# Amino acid replacements in a minibinder against an archaeal protein adenylyltransferase

The target is a protein adenylyltransferase from Archaea.

Target sequence: MDEKLQLSEEIKNKIISILVRHGIKKILVFGSYARNEATPHSDLDLIVEFPEGSTLLDHIGIEFELSEILNMKIDLLSQNGISPYIKDKIMKEAIVIYG

Starting binder sequence: SRRKKAIERAVEEVEEAAEDGDDVEVFEEAGELLAEFDPELKRMVKRLVKKLKYVDDPEGKREVVEALAALLELLLEEEQ

A model of the two together, with the target as the first chain:
Amino acid sequence: MDEKLQLSEEIKNKIISILVRHGIKKILVFGSYARNEATPHSDLDLIVEFPEGSTLLDHIGIEFELSEILNMKIDLLSQNGISPYIKDKIMKEAIVIYG
Amino acid sequence: SRRKKAIERAVEEVEEAAEDGDDVEVFEEAGELLAEFDPELKRMVKRLVKKLKYVDDPEGKREVVEALAALLELLLEEEQ
């Protein structure tokens, strides 16, 4: 069954390098990449815990940095900023790539 | 200036919309105003509005409003 994109080690290493620079200690992938359903048009869905004191503007800035460097659509979520119901569903499928 | 007053009005409208719960249209209008200065700012507003999809409580919505207001206030400083 050959039809789905997987995250390459090169892309994972870039994600880790960028996010660790911003103080992030654990990185999870969710959504289509975690379910092995990703296509070339899929967003890369990430969820992390941002350092205390960071703002939504900081988070969006990091999201833009990832998107520009990876040339991908990135959806970067804060674990603390989402509803518990949505968080619970995300965490059931999420895969740790760092931390 | 004329632009400064438009930005000040947009800040007020964003904060009022958050209290009334009718925020999406006001946020999109703020995004169009921001785009006149920097397309990156409009892009940031789009991301802020999208994050409303992941919140369903007043505190989460208030955080989005505060972020949008902060962007608009940065433009006020540049218009000096």
């Amino acid at each position: 069954m050959d039809e789905k994109l997987q995250l390459s080690e090169e892309i994972k290493n870039k994600i880790i390098s960028i996010l660790v620079r911003h103080g992030i200690k654990k990185i999870l992938v969710f959504g289509s990449y975690a379910r092995n359903e990703a296509t070339p048009h899929s967003d890369l869905d990430l969820i992390v815990e941002f350092p205390e004191g960071s703002t939504l503007l900081d988070h969006i800035g990091i999201e833009f940095e990832l998107s520009e460097i990876l040339n991908m659509k990135i959806d970067l979520l804060s674990q603390n900023g989402i509803s518990p119901y949505i968080k619970d569903k995300i965490m059931k499928e999420a895969i740790v790539i760092y931390g | 200036s004329r632009r400064k007053k438009a930005i000040e009005r947009a800040v007020e409208e964003v904060e009022e919309a958050a209290e009334d719960g009718d925020d999406v249209e006001v946020f999109e209008e703020a995004g169009e105003l921001l785009a006149e200065f920097d397309p990156e700012l409009k892009r940031m507003v789009k991301r802020l509005v999208k994050k409303l999809k992941y919140v369903d409580d007043p505190e989460g919505k208030r955080e989005v409003v505060e972020a949008l207001a902060a962007l608009l206030e940065l433009l006020l400083e540049e218009e000096q």

All structures and binding outcomes described here are computational predictions, and none comes from an assay.

## Round 1: R47Y

The replacement under evaluation is R47Y, and the result is predicted to be a far looser binder than the baseline, the best design so far, which here is the starting sequence.

R47, in the binder's third helix, lies against the target's I60 and F64 and forms salt bridges with the target's E63 and D75. Arginine suits such a mixed surface because it has a hydrocarbon stem and a positive tip. Tyrosine is rigid and uncharged, which may explain why the variant cannot be placed reliably on the target. R47 stays.

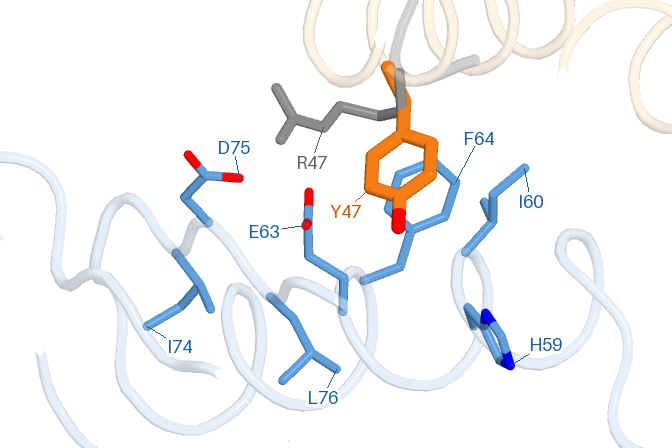
R47Y near target residues I60, E63, F64 and D75, with the old side chain in gray, the new one in orange and the target's residues in blue. Each close-up shows one of several predicted models, with close polar atoms joined by dashes; the text goes by what most predictions agree on, which may be fewer bonds.

## Round 2: E63P

The binder with E63P is predicted to outbind the baseline.

The binder's position 63, in its fourth helix, rests against target L56 as either glutamate or proline. Elsewhere, binder Y54 gains contact with target I90, and binder V64 takes over from A67 against target L56. The salt bridge from binder K50 to target D43 disappears.

Proline usually disturbs a helix, but here it may help by removing a charge beside a leucine or by adjusting how the helix sits. E63P enters the baseline.

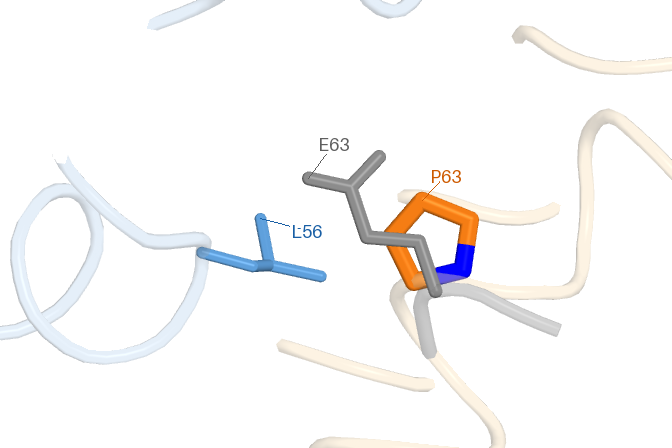
The binder's E63P replacement beside target L56.

## Round 3: R47W

The R47W variant is likely to bind the target far less avidly than the baseline.

No trustworthy bound arrangement emerges. Tryptophan offers plenty of nonpolar surface for the target's I60 and F64, but it cannot reproduce arginine's salt bridges to the target's E63 and D75. As with tyrosine, a bulky ring seems a poor substitute for a flexible, charged chain, and R47 is retained.

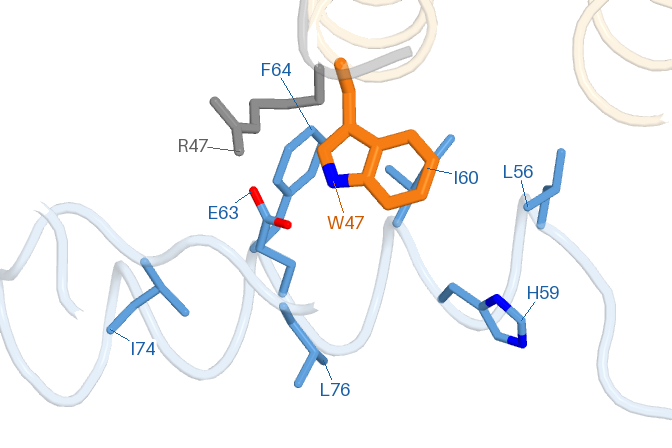
R47W among target residues L56, H59, I60, E63 and F64.

## Round 4: M44L

The M44L variant brings no clear gain or loss in predicted binding.

Methionine at this third-helix position leans on the target's L57 and F64, and leucine does the same. The only other difference is added packing of binder Y54 against target D75. Exchanging one medium-sized nonpolar side chain for another apparently makes little difference to this patch. The baseline keeps M44.

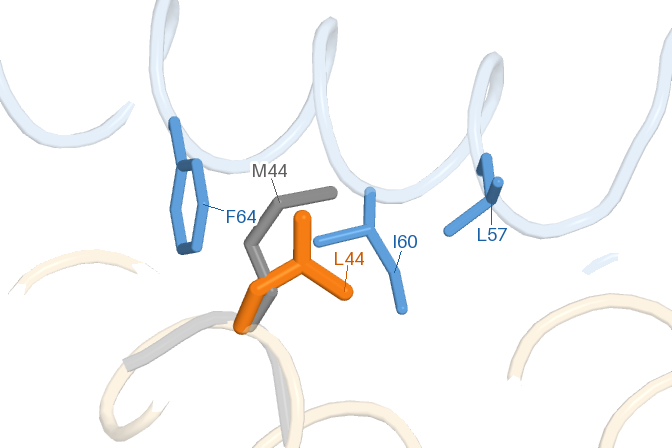
M44L with target residues L57, I60 and F64.

## Round 5: R47D

The R47D mutant is classed as strongly affinity-reducing in the predictions.

The model finds no convincing complex. Aspartate reverses the charge that pairs with the target's E63 and D75, and it has little hydrocarbon to lay over the target's I60 and F64. Repulsion and lost packing are both plausible causes. The replacement is discarded.

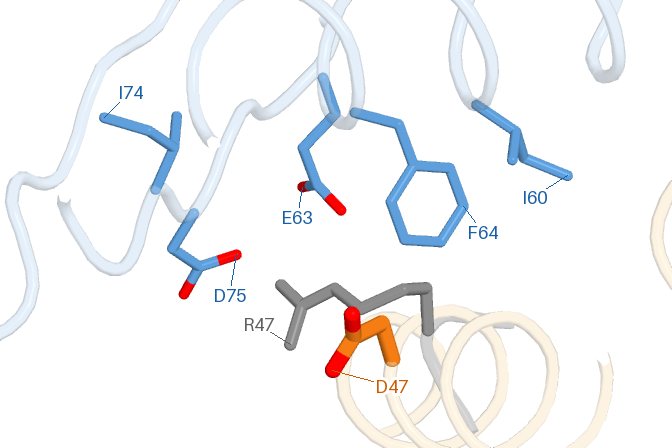
R47D near target residues I60, E63, F64, I74 and D75.

## Round 6: R47Y with P63 in place

If R47Y were made on the present baseline, predicted binding would be severely compromised.

As in round 1, arginine's packing and salt bridges give way to a complex that cannot be modelled with confidence. The binder's new proline does not compensate, which suggests that both backgrounds depend on R47. The baseline is unchanged.

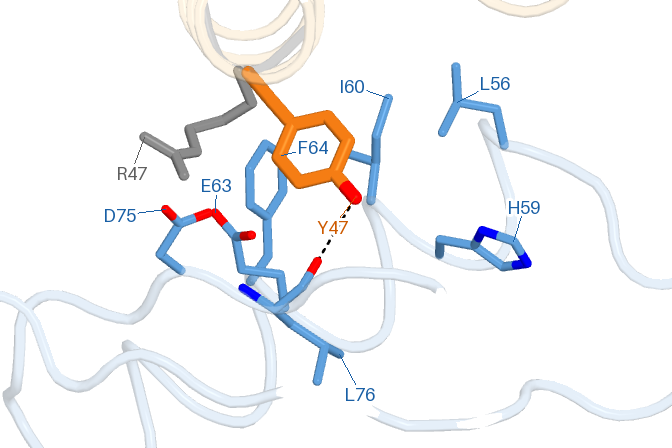
R47Y near target residues H59, I60, E63, F64 and D75.

## Round 7: K53Q and Y54L

This round evaluates K53Q together with Y54L, and the result is a looser binder than the baseline in the model.

Both positions lie toward the end of the binder's third helix. K53 only grazes the target's D75 and I86, and glutamine grazes just I86. Y54 is more involved: it hydrogen-bonds to target D75, lies against target L77, I82 and I90, and makes a backbone-to-backbone hydrogen bond with target S83.

Leucine preserves the backbone bond and the packing on L77 and I82, and trades I90 for I86, but it has no hydroxyl to offer D75. Binder K51 also loses its salt bridge to that aspartate. New contacts from binder M44 and K51 to target I60, and from binder D56 to target S83, do not make up the difference. Weaker pairing with D75 is a reasonable explanation, although the two replacements cannot be judged separately. Neither is kept.

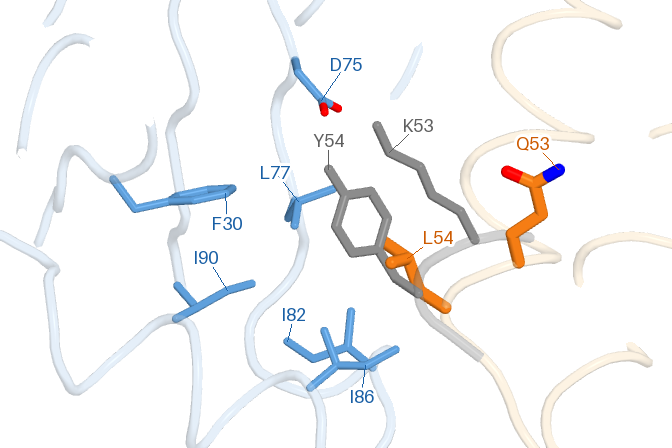
K53Q and Y54L with target residues D75, L77, I82, I86 and I90.

## Round 8: R43Y

The binder with R43Y underperforms the baseline in predicted binding.

R43, in the third helix, sits against target F64. Tyrosine keeps that contact, but binder M44 and R47 both lose theirs with the same phenylalanine. Pairing two aromatic rings can look attractive, yet here the new ring may keep neighbouring side chains from settling on F64. R43 remains.

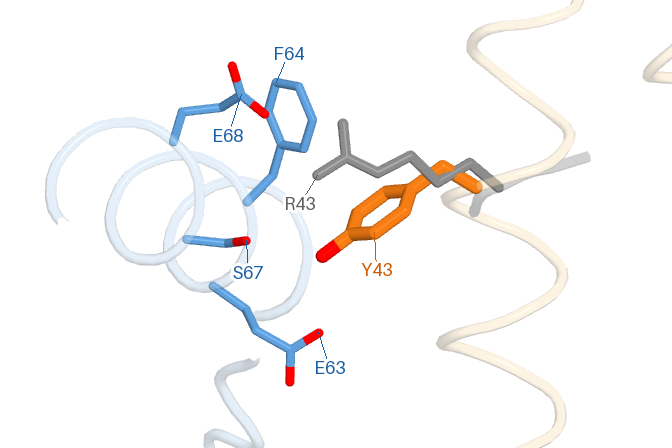
R43Y beside target residues E63, F64, S67 and E68.

## Round 9: M44T and L48I

The variant carrying M44T and L48I is likely to bind the target more avidly than the baseline.

These positions are one turn apart on the third helix. Where M44 rests on the target's L57 and F64, the shorter threonine only brushes L57, I60 and F64. Isoleucine at 48 keeps leucine's contacts with the target's L56 and I60 and adds L57. Binder A67 also regains target L56, and binder Y54 settles against target D75.

One reading is that the two side chains share the hydrophobic patch more effectively, with 48 covering ground that 44 gives up. Neither is tested alone, so the credit belongs to the pair, and both join the baseline.

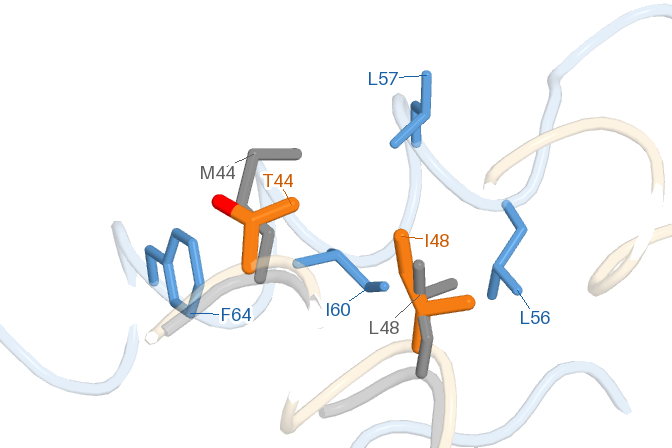
M44T and L48I facing target residues L56, L57, I60 and F64.

## Round 10: R47S

The R47S variant is one to drop, as it is predicted to bind the target worse than the baseline.

Serine still contacts the target's I60 and F64 and hydrogen-bonds to the target's E63, but the salt bridges to E63 and D75 are gone. Binder K50 replaces Y54 in packing against target D75, while Y54 picks up target F30.

A small, neutral residue seems easier to accommodate here than a ring or an acid, since the complex still holds a defined arrangement. Every replacement tried at 47 removes the positive charge, however, and every one lowers predicted binding.

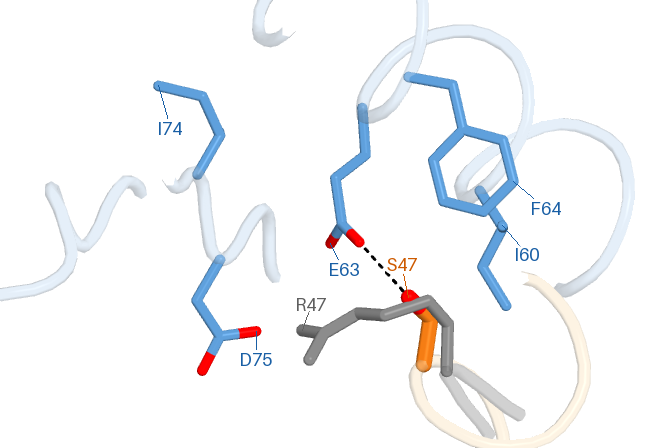
R47S with target residues I60, E63, F64, I74 and D75.

## Round 11: T44E

The predictions classify the T44E mutant as sharply affinity-reducing.

Binder T44 makes only glancing contact with the target's L57, I60 and F64, yet with glutamate there is no dependable bound structure. Methionine, leucine and threonine are all accommodated at this position, so the likely problem is a negative charge pressed against a nonpolar surface. Even a light contact can restrict the chemistry allowed. T44 stays.

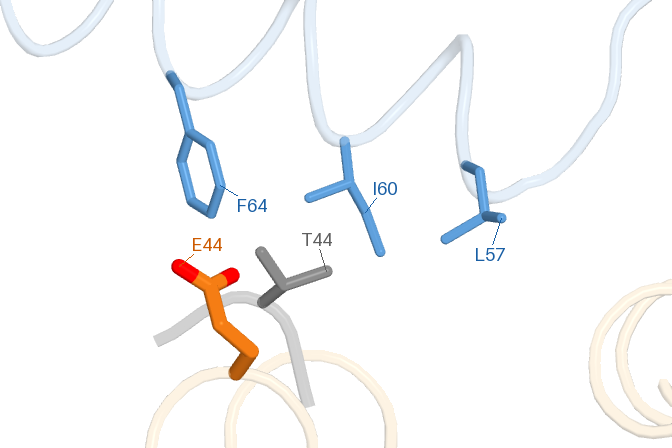
T44E near target residues L57, I60 and F64, with the variant laid onto the earlier design's pose.

## Round 12: A69V

If A69V were made, modelled binding would be improved over the baseline.

Neither alanine nor valine at this fourth-helix position makes lasting contact with the target. Elsewhere, binder D56, in the loop after the third helix, gains a hydrogen bond to target S83, while binder Y54 loses contact with target I82. The contacts do not clearly explain the gain, though valine might act indirectly through the binder's own packing. A69V is carried forward.

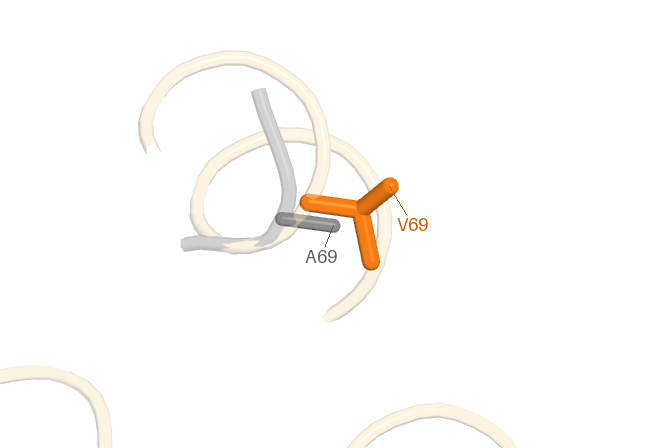
A69V on the binder, with no target residue close enough to be drawn.

## Round 13: P63E

Here the replacement is P63E, which restores the starting residue and yields a far looser predicted binder than the baseline.

Proline and glutamate both just skim target L56. With glutamate, however, binder I48 loses its contact with that leucine, while binder Y54 regains target I82. These shifts are small for so large a drop. Together with round 2, they suggest that proline matters through helix placement or the absence of charge more than through direct contact. P63 is kept.

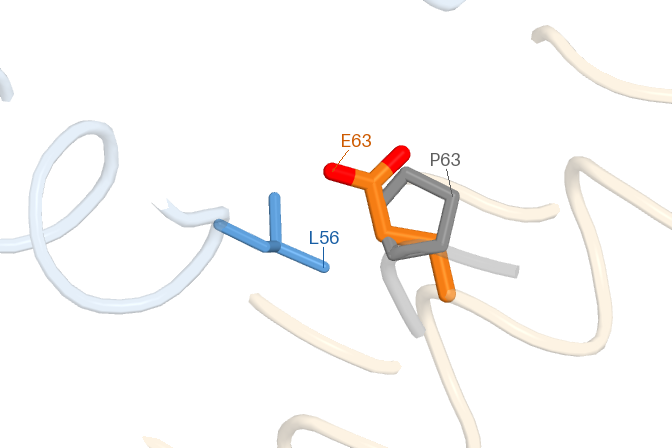
The binder's P63E replacement next to target L56.

## Round 14: E36S

The binder with E36S roughly matches the baseline in predicted affinity.

Position 36 is in the binder's second helix, and neither side chain engages the target consistently. No contacts change elsewhere, so this negative charge appears to contribute little to recognition. The baseline retains E36.

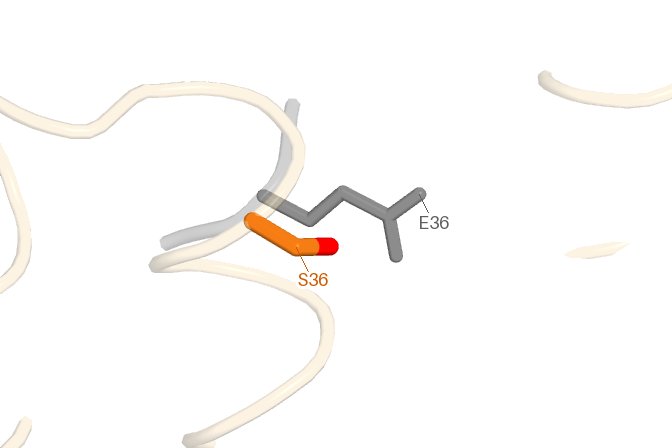
E36S on the binder, with no target residue near enough to be shown.

## Round 15: G60S and P63E

The variant combining G60S and P63E is expected to bind the target much less avidly than the baseline.

Binder position 60, early in the fourth helix, is in marginal contact with target G81 as either glycine or serine. The glutamate at binder position 63 now lies against target L56 and hydrogen-bonds to its backbone, and binder Y54 gains target I86. Against this, binder I48 loses target L56, Y54 stops packing on target D75, and the baseline's salt bridge from binder R43 to target E68 breaks.

P63E alone causes a large predicted loss, so serine need not be at fault, but it provides no rescue. A new hydrogen bond does not guarantee a better interface. Both replacements are set aside.

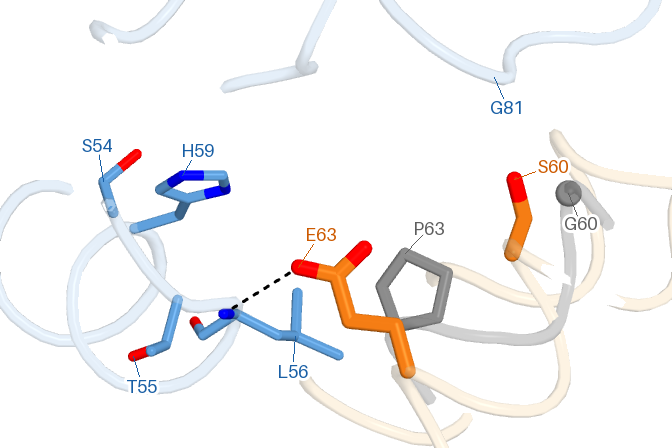
G60S and P63E near target residues S54, T55, L56, H59 and G81.

## Round 16: K51M

The K51M variant is predicted to bind the target worse than the baseline and is dropped.

K51, on the third helix, lays its stem against target L56. Its amino group forms salt bridges with the target's E63 and D75 and a hydrogen bond to the backbone of target L76. Methionine keeps L56 and adds target L77 but loses all those polar interactions, and binder Y54 no longer packs against target D75. Extra nonpolar contact apparently cannot replace a positive charge in this acidic site.

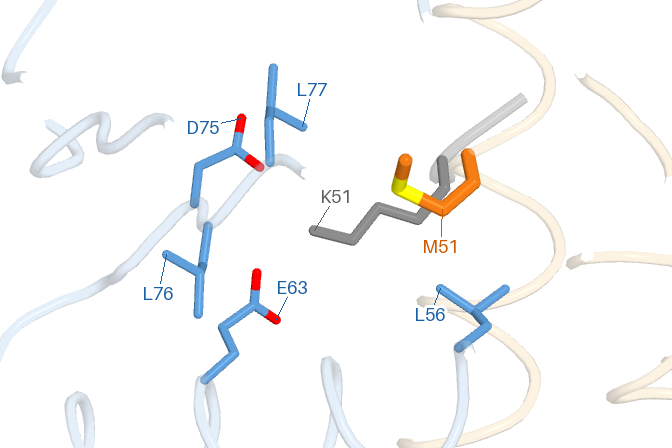
K51M among target residues L56, E63, D75, L76 and L77.

## Round 17: E77A

The E77A mutant falls in the affinity-neutral class, according to the predictions.

Binder E77 lies near the end of the fourth helix and has no persistent contact with the target. Alanine has none either, and the interface contacts are unchanged. With no predicted advantage to the replacement, E77 stays.

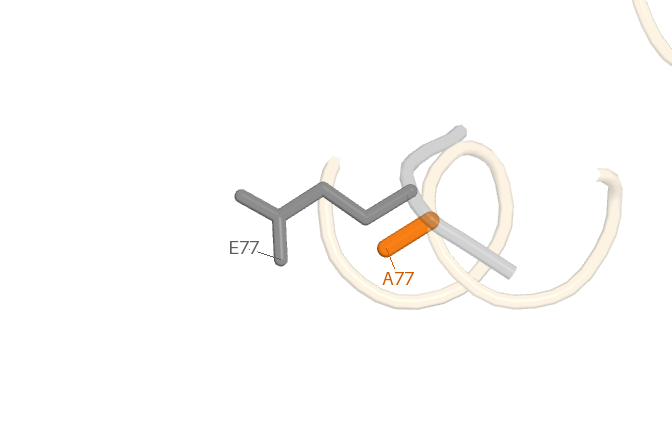
E77A on the binder, with no target residue within drawing distance.

## Round 18: R47S and L68S

If R47S and L68S were made together, predicted binding would be badly compromised relative to the baseline.

Serine at 47 again keeps the target's I60 and F64 but exchanges arginine's salt bridges for a hydrogen bond to target E63. Position 68, in the binder's fourth helix, has no sustained target contact as leucine or serine. Even so, binder I48 comes away from the target's L56 and L57. Binder K50 regains its salt bridge to target D43, and binder Y54 regains target I82.

The predicted loss is larger than for R47S alone, perhaps because L68 supports the binder's fold. The baseline has changed since round 10, though, so the contribution of L68S is uncertain. Neither replacement is adopted.

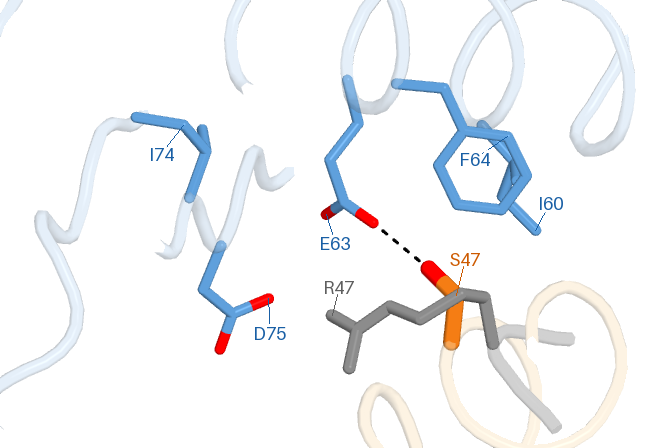
R47S with target residues I60, E63, F64, I74 and D75.

## The final design

The best design overall is the baseline established in round 12, carrying M44T, L48I, E63P and A69V. It is predicted to bind far better than the starting design, and its interface is modelled with confidence.

Final binder sequence: SRRKKAIERAVEEVEEAAEDGDDVEVFEEAGELLAEFDPELKRTVKRIVKKLKYVDDPEGKRPVVEALVALLELLLEEEQ

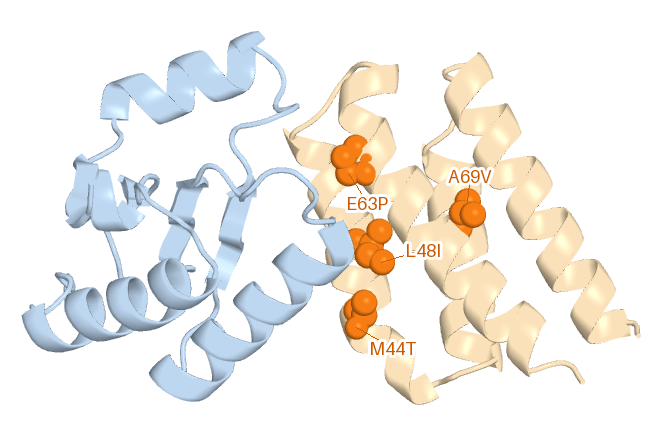
The whole final complex, with the target in pale blue, the binder in pale orange and the side chains that differ from the start as orange spheres.

## What this target wants from a binder

The predictions favor long, positively charged side chains facing the target's E63 and D75. Binder R47 and K51 fill this role, pairing with the acids while their stems cover nearby nonpolar residues. Aromatic or acidic residues at 47 are the most damaging, and serine at 47 or methionine at 51 also lowers predicted affinity. At binder position 43, arginine, which contacts the target's F64 and E68, is favored over tyrosine.

The target's L56, L57 and I60 call for nonpolar partners, supplied by binder I48, V64, A67 and L71. The predictions favor T44 and I48 as a pair, and they disfavor glutamate at binder positions 44 and 63, which border this patch. Proline is the preferred residue of those tried at 63.

Binder Y54 links the target's D75, L77 and S83, with binder D56 also bonding to S83. Keeping the tyrosine looks prudent, although it is only replaced alongside another change. Away from the interface, the predictions favor V69 for reasons that remain unclear, suggest caution about making L68 polar, and are indifferent to the replacements tried at binder positions 36 and 77.